The target was a GFA family protein from Loktanella sp. IMCC34160.

Target sequence: MRAGSKPPLAATANRATVAKRGARRYGTTFRPRTWRSSWGKTMARLTGRCLCGAVRWETDGPVLWAGHCHCDSCRRATSAPFTTFFGVPRDGVVWTGQLADHVTSGGSVRRQFCPDCGSQLTYQSTRWPEETHLYAASLDDPSQITPAAHFHFEEKLPWLAITDDLPKYAATADGAVPIQDQ

Starting binder sequence: QQQERRERYERFLREALRQLGAHNPPEEFKIQNAFEMLERLDEGDEEQEEQLEYMLYIIQNELEMFQEEQRQQ

The two are predicted to dock like this:
Amino acid sequence: MRAGSKPPLAATANRATVAKRGARRYGTTFRPRTWRSSWGKTMARLTGRCLCGAVRWETDGPVLWAGHCHCDSCRRATSAPFTTFFGVPRDGVVWTGQLADHVTSGGSVRRQFCPDCGSQLTYQSTRWPEETHLYAASLDDPSQITPAAHFHFEEKLPWLAITDDLPKYAATADGAVPIQDQ
Amino acid sequence: QQQERRERYERFLREALRQLGAHNPPEEFKIQNAFEMLERLDEGDEEQEEQLEYMLYIIQNELEMFQEEQRQQ
């Protein structure tokens, strides 16, 4: 297995993705030790793989969030009517096998996939620099994740019927109001 | 001292919810998860404490990014 097959996201971010300390007064600082204490030692954990099994992943979480994304980019990337993701700490995933990268949106989005079978496995964005988003459908036991919302619901395909009671947001952007609360 | 740390974490989470929850619903879910972790924390369990602190670190980064965006308006 070859180390270092995935480069970091592009170092230069546009203004909307650059995080700088804005207000010193709220600056209570949580600086935990590097996320490594659960590395390889673990406990009850989440596992998954690509279709052919050449790429596998493990994580101890924590699961930060989980949701359904209806955006056009996610639909085209997977050829699916929507995609379910969950977020974990960026460094919190242990990989077996080699991932291939596809970088879009001017360097701000990286999607990783199995080069042998094409299964999409990760989504990473400079908008969430501390997170890796994993495709929930790649879980060995998908029941371990419970999605909490729909995002980019205004982009939902018109022939798809969604009738669950989850909050439905037009976008994931700041200031979004759930459509069903209208 | 463990009680003081718990109160500090709770105070931070309430403030983060106040600022982020109304403006970024996915971050509201992260904050709610952190409250649940804090409520169930076995103090002295280093693994649970480390996981909670990392989640707080992630929430803090989102709060800083949000505040920077507000400042640039």
């Amino acid at each position: 297995m070859r180390a270092g097959s995935k480069p970091p996201l592009a170092a230069t971010a546009n203004r909307a993705t650059v995080a700088k300390r804005g207000a010193r007064r709220y600056g209570t600082t949580f600086r935990p030790r590097t996320w490594r204490s659960s590395w390889g030692k673990t406990m009850a954990r989440l596992t998954g793989r690509c279709l052919c099994g050449a790429v596998r992943w493990e994580t101890d979480g924590p699961v930060l969030w989980a949701g359904h994304c209806h955006c056009d980019s996610c639909r085209r990337a997977t050829s699916a009517p929507f995609t379910t993701f969950f977020g974990v700490p960026r460094d919190g995933v242990v990989w077996t096998g080699q991932l291939a990268d596809h970088v879009t949106s001017g360097g701000s989005v990286r999607r990783q996939f199995c080069p042998d079978c094409g299964s999409q496995l990760t989504y990473q964005s400079t908008r969430w620099p501390e997170e890796t988003h994993l495709y929930a459908a790649s879980l060995d036991d998908p029941s371990q994740i419970t999605p909490a919302a729909h995002f980019h619901f205004e982009e939902k395909l018109p022939w798809l019927a969604i009738t669950d009671d989850l909050p439905k947001y037009a976008a994931t952007a700041d200031g979004a109001v759930p459509i069903q609360d209208q | 001292q463990q009680q003081e740390r718990r109160e500090r974490y709770e105070r931070f989470l309430r403030e983060a919810l106040r600022q982020l929850g109304a403006h970024n619903p996915p971050e509201e879910f992260k904050i709610q998860n952190a409250f649940e972790m804090l409520e169930r924390l076995d103090e002295g369990d280093e693994e649970q404490e480390e996981q909670l602190e990392y989640m707080l670190y992630i929430i803090q980064n989102e709060l800083e990014m949000f505040q920077e965006e507000q400042r640039q308006q």

All structures and binding effects described here came from computation, not from experiment.

## Candidate 1: positions 29 and 55

Tyrosine in place of Phe29 (helix 2), with arginine in place of Met55 (helix 3), ranked worse than the starting design. Phe29 had rested against the target's Ala148, Ala149 and Tyr169, and Met55 against its Leu64. Added polarity may have suited neither patch, but the complex could not be modelled reliably.

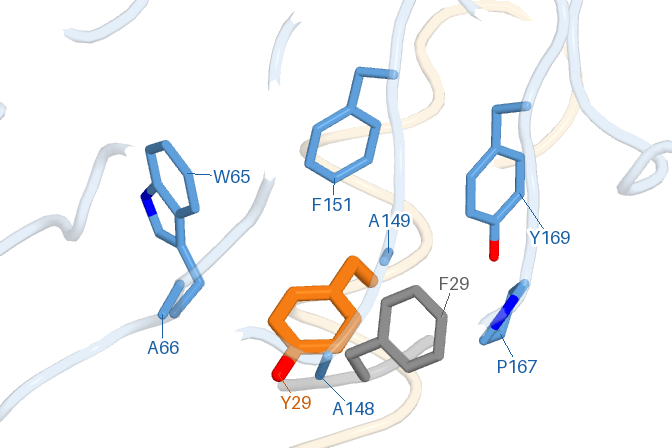
Tyrosine in place of Phe29 near the target's Ala148, Ala149 and Tyr169, with the old side chain gray, the new one orange and target residues blue. In every panel, a dashed line is a polar contact in that particular model; some don't hold up in repeat predictions, and the text doesn't count them.

## Candidate 2: positions 30 and 50

Phenylalanine in place of Lys30 (helix 2) and glutamine in place of Glu50 (helix 3) lowered predicted affinity. Lys30 had lain against the target's Leu64 and Trp65 and formed a salt bridge with its Glu131, while Glu50 had hydrogen-bonded to the target's Ser37. No dependable pose emerged to show which swap mattered.

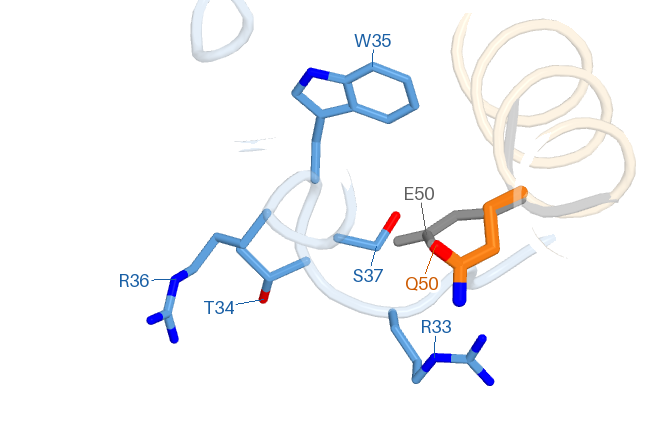
Glutamine in place of Glu50, overlaid on the earlier pose near the target's Trp35 and Ser37.

## Candidate 3: positions 29 and 30

Isoleucine in place of Phe29 and alanine in place of Lys30 were predicted to boost binding greatly, and this became the working design. Ile29 met the target's Trp65, Ala148 and Phe151. Ala30 gave up the salt bridge but still touched the target's Leu64, now with a hydrogen bond between their backbones. Nearby, binder Asn24 replaced Glu27 as the hydrogen-bond partner of the target's Trp128. Together, the smaller side chains probably let helix 2 settle more closely.

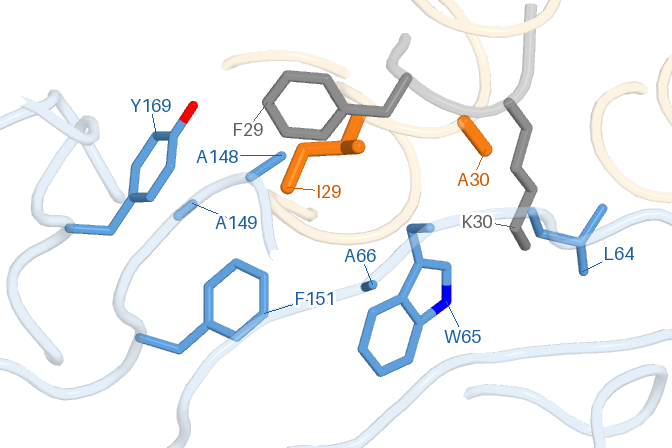
Isoleucine in place of Phe29 and alanine in place of Lys30, beside the target's Leu64, Trp65, Ala148 and Phe151.

## Candidate 4: position 33

With leucine in place of Asn33 (helix 2), predicted affinity was far lower. Asn33 had hydrogen-bonded to the backbone of the target's Leu64, which a leucine side chain cannot do. The new pose was uncertain, but this lone swap suggested that the bond was an important anchor.

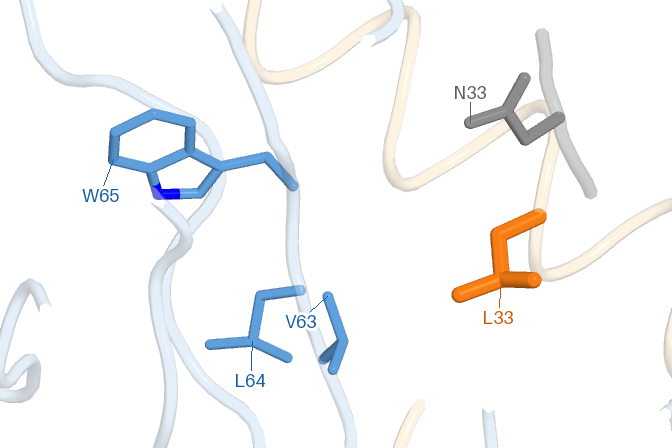
Leucine in place of Asn33, near the target's Val63, Leu64 and Trp65.

## Candidate 5: positions 55 and 61

Tryptophan in place of both Met55 and Asn61 (helix 3) ranked far worse. Met55 had sat against the target's Pro62 and Leu64, and Asn61 against its Glu130. Either large ring may have crowded the interface, though no trustworthy model confirmed this.

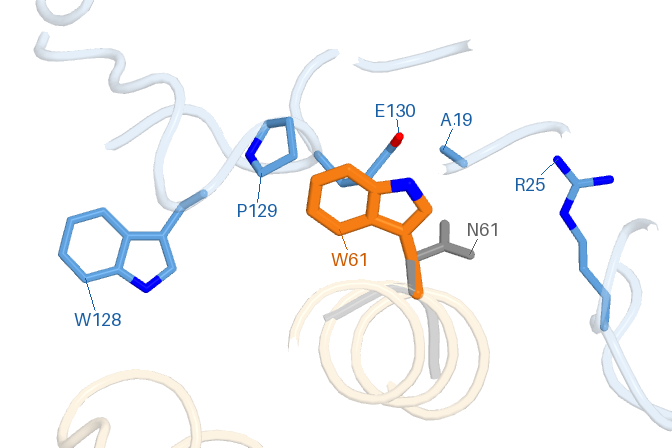
Tryptophan in place of Asn61, overlaid on the earlier pose near the target's Pro129 and Glu130.

## Candidate 6: positions 28 and 64

Aspartate in place of Glu28 (helix 2), with leucine in place of Glu64 (helix 3), was predicted to diminish binding sharply. Glu28 had only grazed the target's Tyr169, and Glu64 had no lasting partner in the working design. These sparse contacts did not explain the loss, and the new pose was unresolved.

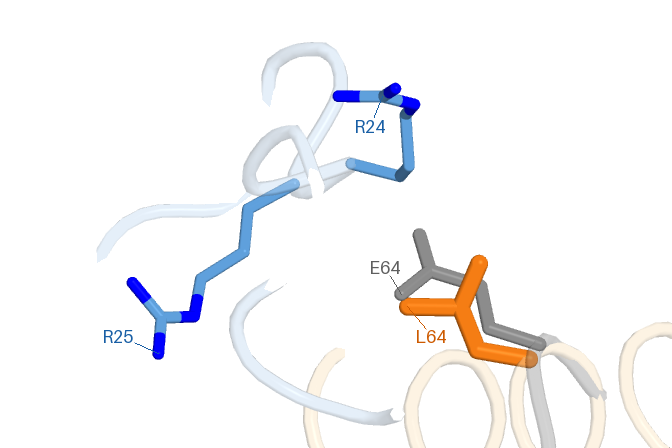
Leucine in place of Glu64, overlaid on the earlier pose near the target's Arg24 and Arg25.

## Candidate 7: positions 8 and 61

Glutamate in place of Arg8 (helix 1) and lysine in place of Asn61 raised predicted affinity, and both were kept. Arg8 had made no persistent contact, whereas Glu8 brushed the target's Gly27 and Thr28. Lys61, like the asparagine, lay against the target's Glu130. Charge matching may have helped at either site, since Lys61 faced an acid and Glu8 approached an arginine-rich loop.

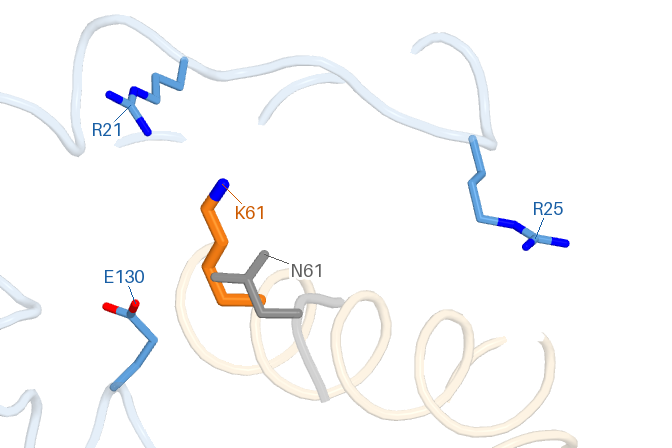
Lysine in place of Asn61, near the target's Arg21, Arg25 and Glu130.

## Candidate 8: position 62

Asparagine in place of Glu62 (helix 3) ranked better and entered the working design. Glu62 had touched the target's Trp128 while holding a negative charge close to its Glu131. Asn62 kept the ring contact and hydrogen-bonded to Glu131. Trading repulsion for a short, neutral donor probably outweighed the loss of a backbone bond between binder His23 and target Asp174.

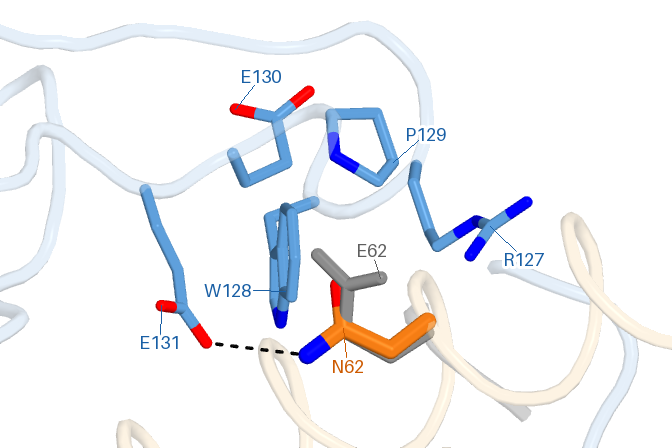
Asparagine in place of Glu62, beside the target's Trp128 and Glu131.

## Candidate 9: positions 62 and 70

Predicted affinity fell steeply with lysine in place of Asn62 and arginine in place of Gln70 (helix 3). Neither residue at position 70 engaged the target consistently. Lys62 formed a salt bridge with the target's Glu131, but the binder shifted, and both position 62 and binder Asn24 lost their hold on the target's Trp128. The new charge pair apparently did not make up for that rearrangement.

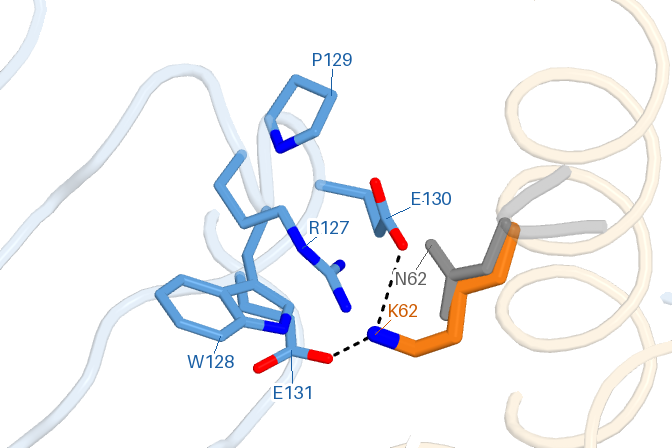
Lysine in place of Asn62, near the target's Trp128 and Glu131.

## Candidate 10: position 55

Tyrosine in place of Met55 was predicted to diminish binding. It kept methionine's contacts with the target's Pro62 and Leu64 and added a hydrogen bond to the Leu64 backbone. Binder Gln51 left the target's Pro62, but new polar contacts appeared along helix 3, so the contacts did not readily explain the result. A rigid ring may have fitted less well than flexible methionine.

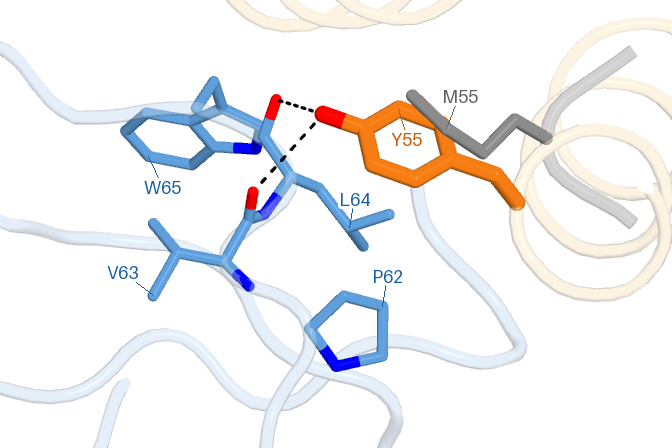
Tyrosine in place of Met55, beside the target's Pro62 and Leu64.

## Candidate 11: positions 58 and 65

Valine in place of Ile58 and glutamine in place of Met65, both in helix 3, gave higher predicted affinity and were carried forward. Val58 retained isoleucine's contacts with the target's Leu64, Pro89, Glu130 and Glu131. Met65 had touched only the target's Pro129, whereas Gln65 also reached Thr126 and Arg127. Binder Tyr54 gained a hydrogen bond to the target's Gly92 backbone. The smaller valine may have eased the fit, or the amide may have suited the largely polar loop.

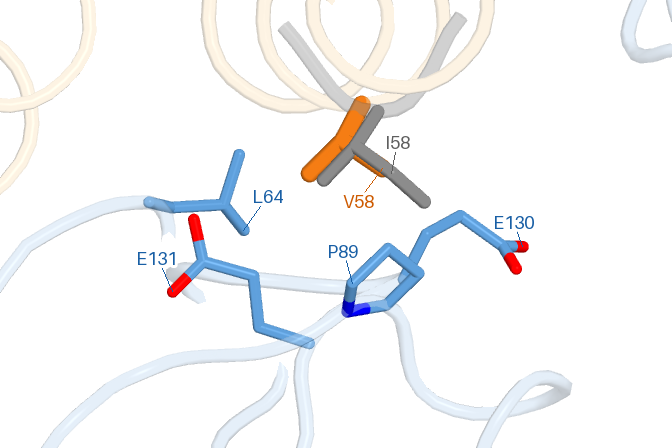
Valine in place of Ile58, among the target's Leu64, Pro89, Glu130 and Glu131.

## Candidate 12: positions 54 and 56

Arginine in place of Tyr54 and alanine in place of Leu56 (helix 3) left predicted affinity essentially unchanged and were not kept. Arg54 still touched the target's Pro62 and Pro89, and exchanged the Gly92 bond for a salt bridge with Asp91 and contact with Trp35 and Trp39. Ala56, like leucine, met the target's Phe30. Gains and losses may have cancelled.

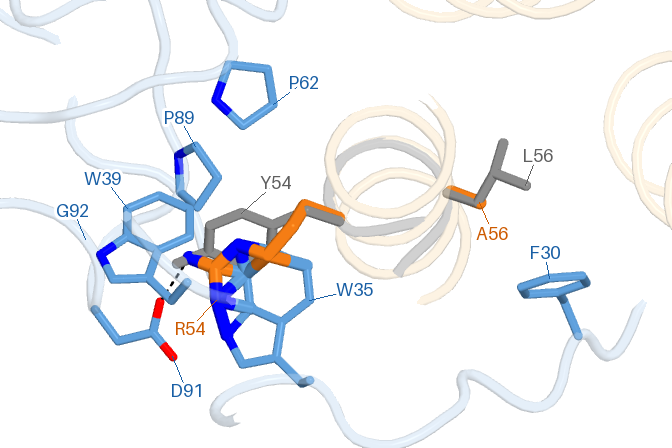
Arginine in place of Tyr54 and alanine in place of Leu56, with the old binder overlaid on the new pose near the target's Phe30, Trp35 and Asp91.

## Candidate 13: positions 24 and 55

Lysine in place of Asn24, in the loop before helix 2, and aspartate in place of Met55 ranked far worse. Asn24 had leaned on and hydrogen-bonded to the target's Trp128, while aspartate brought charge to methionine's nonpolar site at the target's Pro62 and Leu64. Either could have been costly, and the binder could not be placed with confidence.

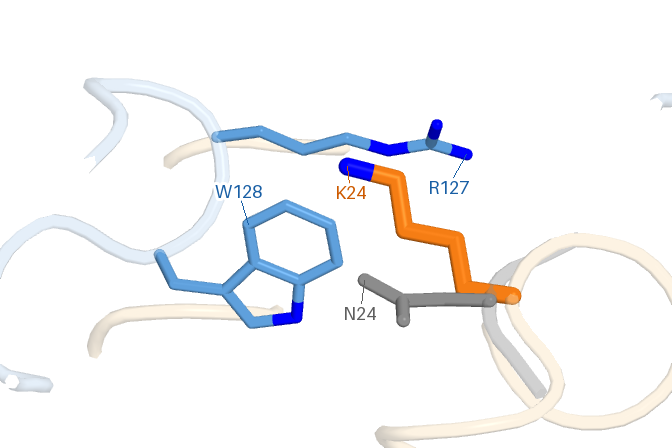
Lysine in place of Asn24, overlaid on the earlier pose near the target's Arg127 and Trp128.

## Candidate 14: positions 26 and 55

With glutamate in place of Pro26 (helix 2) and leucine in place of Met55, predicted affinity was much lower. Glu26 kept proline's contacts with the target's Trp65 and Phe151 and reached Trp128, but set a charge among aromatic rings. Leu55 touched the target's Leu64 but no longer Pro62. Binder Asn24 and Tyr54 also lost their hydrogen bonds to the target, so the cost may have been spread widely.

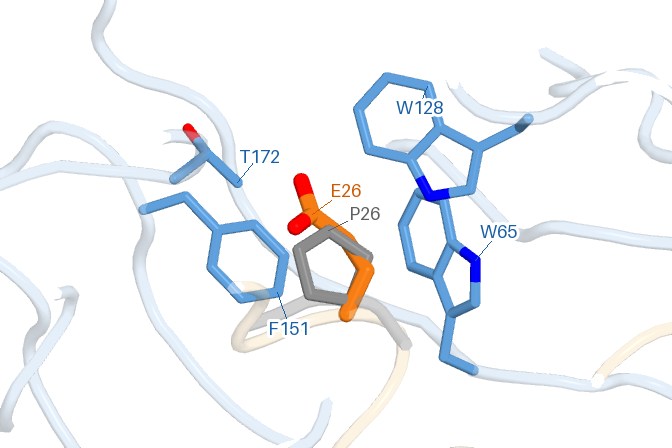
Glutamate in place of Pro26, among the target's Trp65, Trp128 and Phe151.

## Candidate 15: position 28

Phenylalanine in place of Glu28 ranked about level with the working design and was not adopted. Glu28 had by then formed a hydrogen bond to the target's Tyr169, which the phenylalanine only skimmed. That bond therefore seemed to contribute little, unless a new contact between binder Tyr54 and target Trp35 compensated.

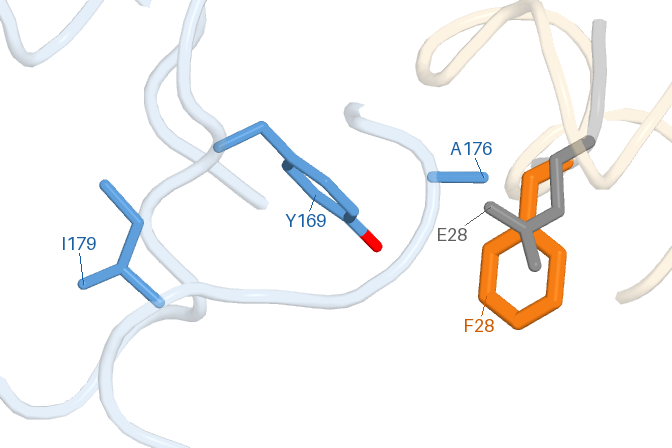
Phenylalanine in place of Glu28, near the target's Tyr169.

## The final design

Candidate 11 was the best overall and ranked far better than the start, with a confidently modelled interface. It carried Glu8, Ile29, Ala30, Val58, Lys61, Asn62 and Gln65.

Final binder sequence: QQQERREEYERFLREALRQLGAHNPPEEIAIQNAFEMLERLDEGDEEQEEQLEYMLYVIQKNLEQFQEEQRQQ

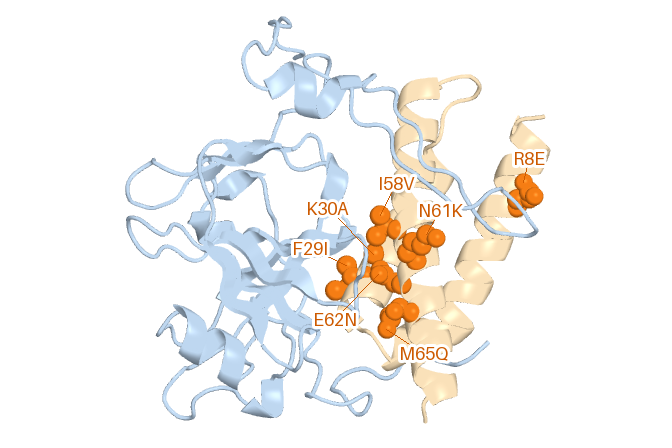
The final complex, with the target pale blue, the binder pale orange and side chains that differed from the start as orange spheres.

The predictions favored compact nonpolar residues at binder positions 26, 29 and 30, against the target's Leu64, Trp65 and Phe151, with Asn33 bonding to the Leu64 backbone. On helix 3 they favored Met55 and Val58 around the same leucine, with Lys61, neutral Asn62 and Gln65 along the target's stretch from Thr126 to Glu131. In the final model, binder Asn24 held the target's Trp128, Glu8 paired with its Arg25, and Tyr9, Phe12 and Leu56 covered its Phe30.

The predictions disfavored leucine at binder position 33, an acid at 62 and tyrosine at 55. Every other replacement of Met55 also ranked worse, as did bulk at 30 and charge at 24, 26 or, with lysine, 62, though only in paired swaps. Overall, close fit and well-placed neutral hydrogen bonds appeared to serve this target more reliably than added bulk or extra salt bridges.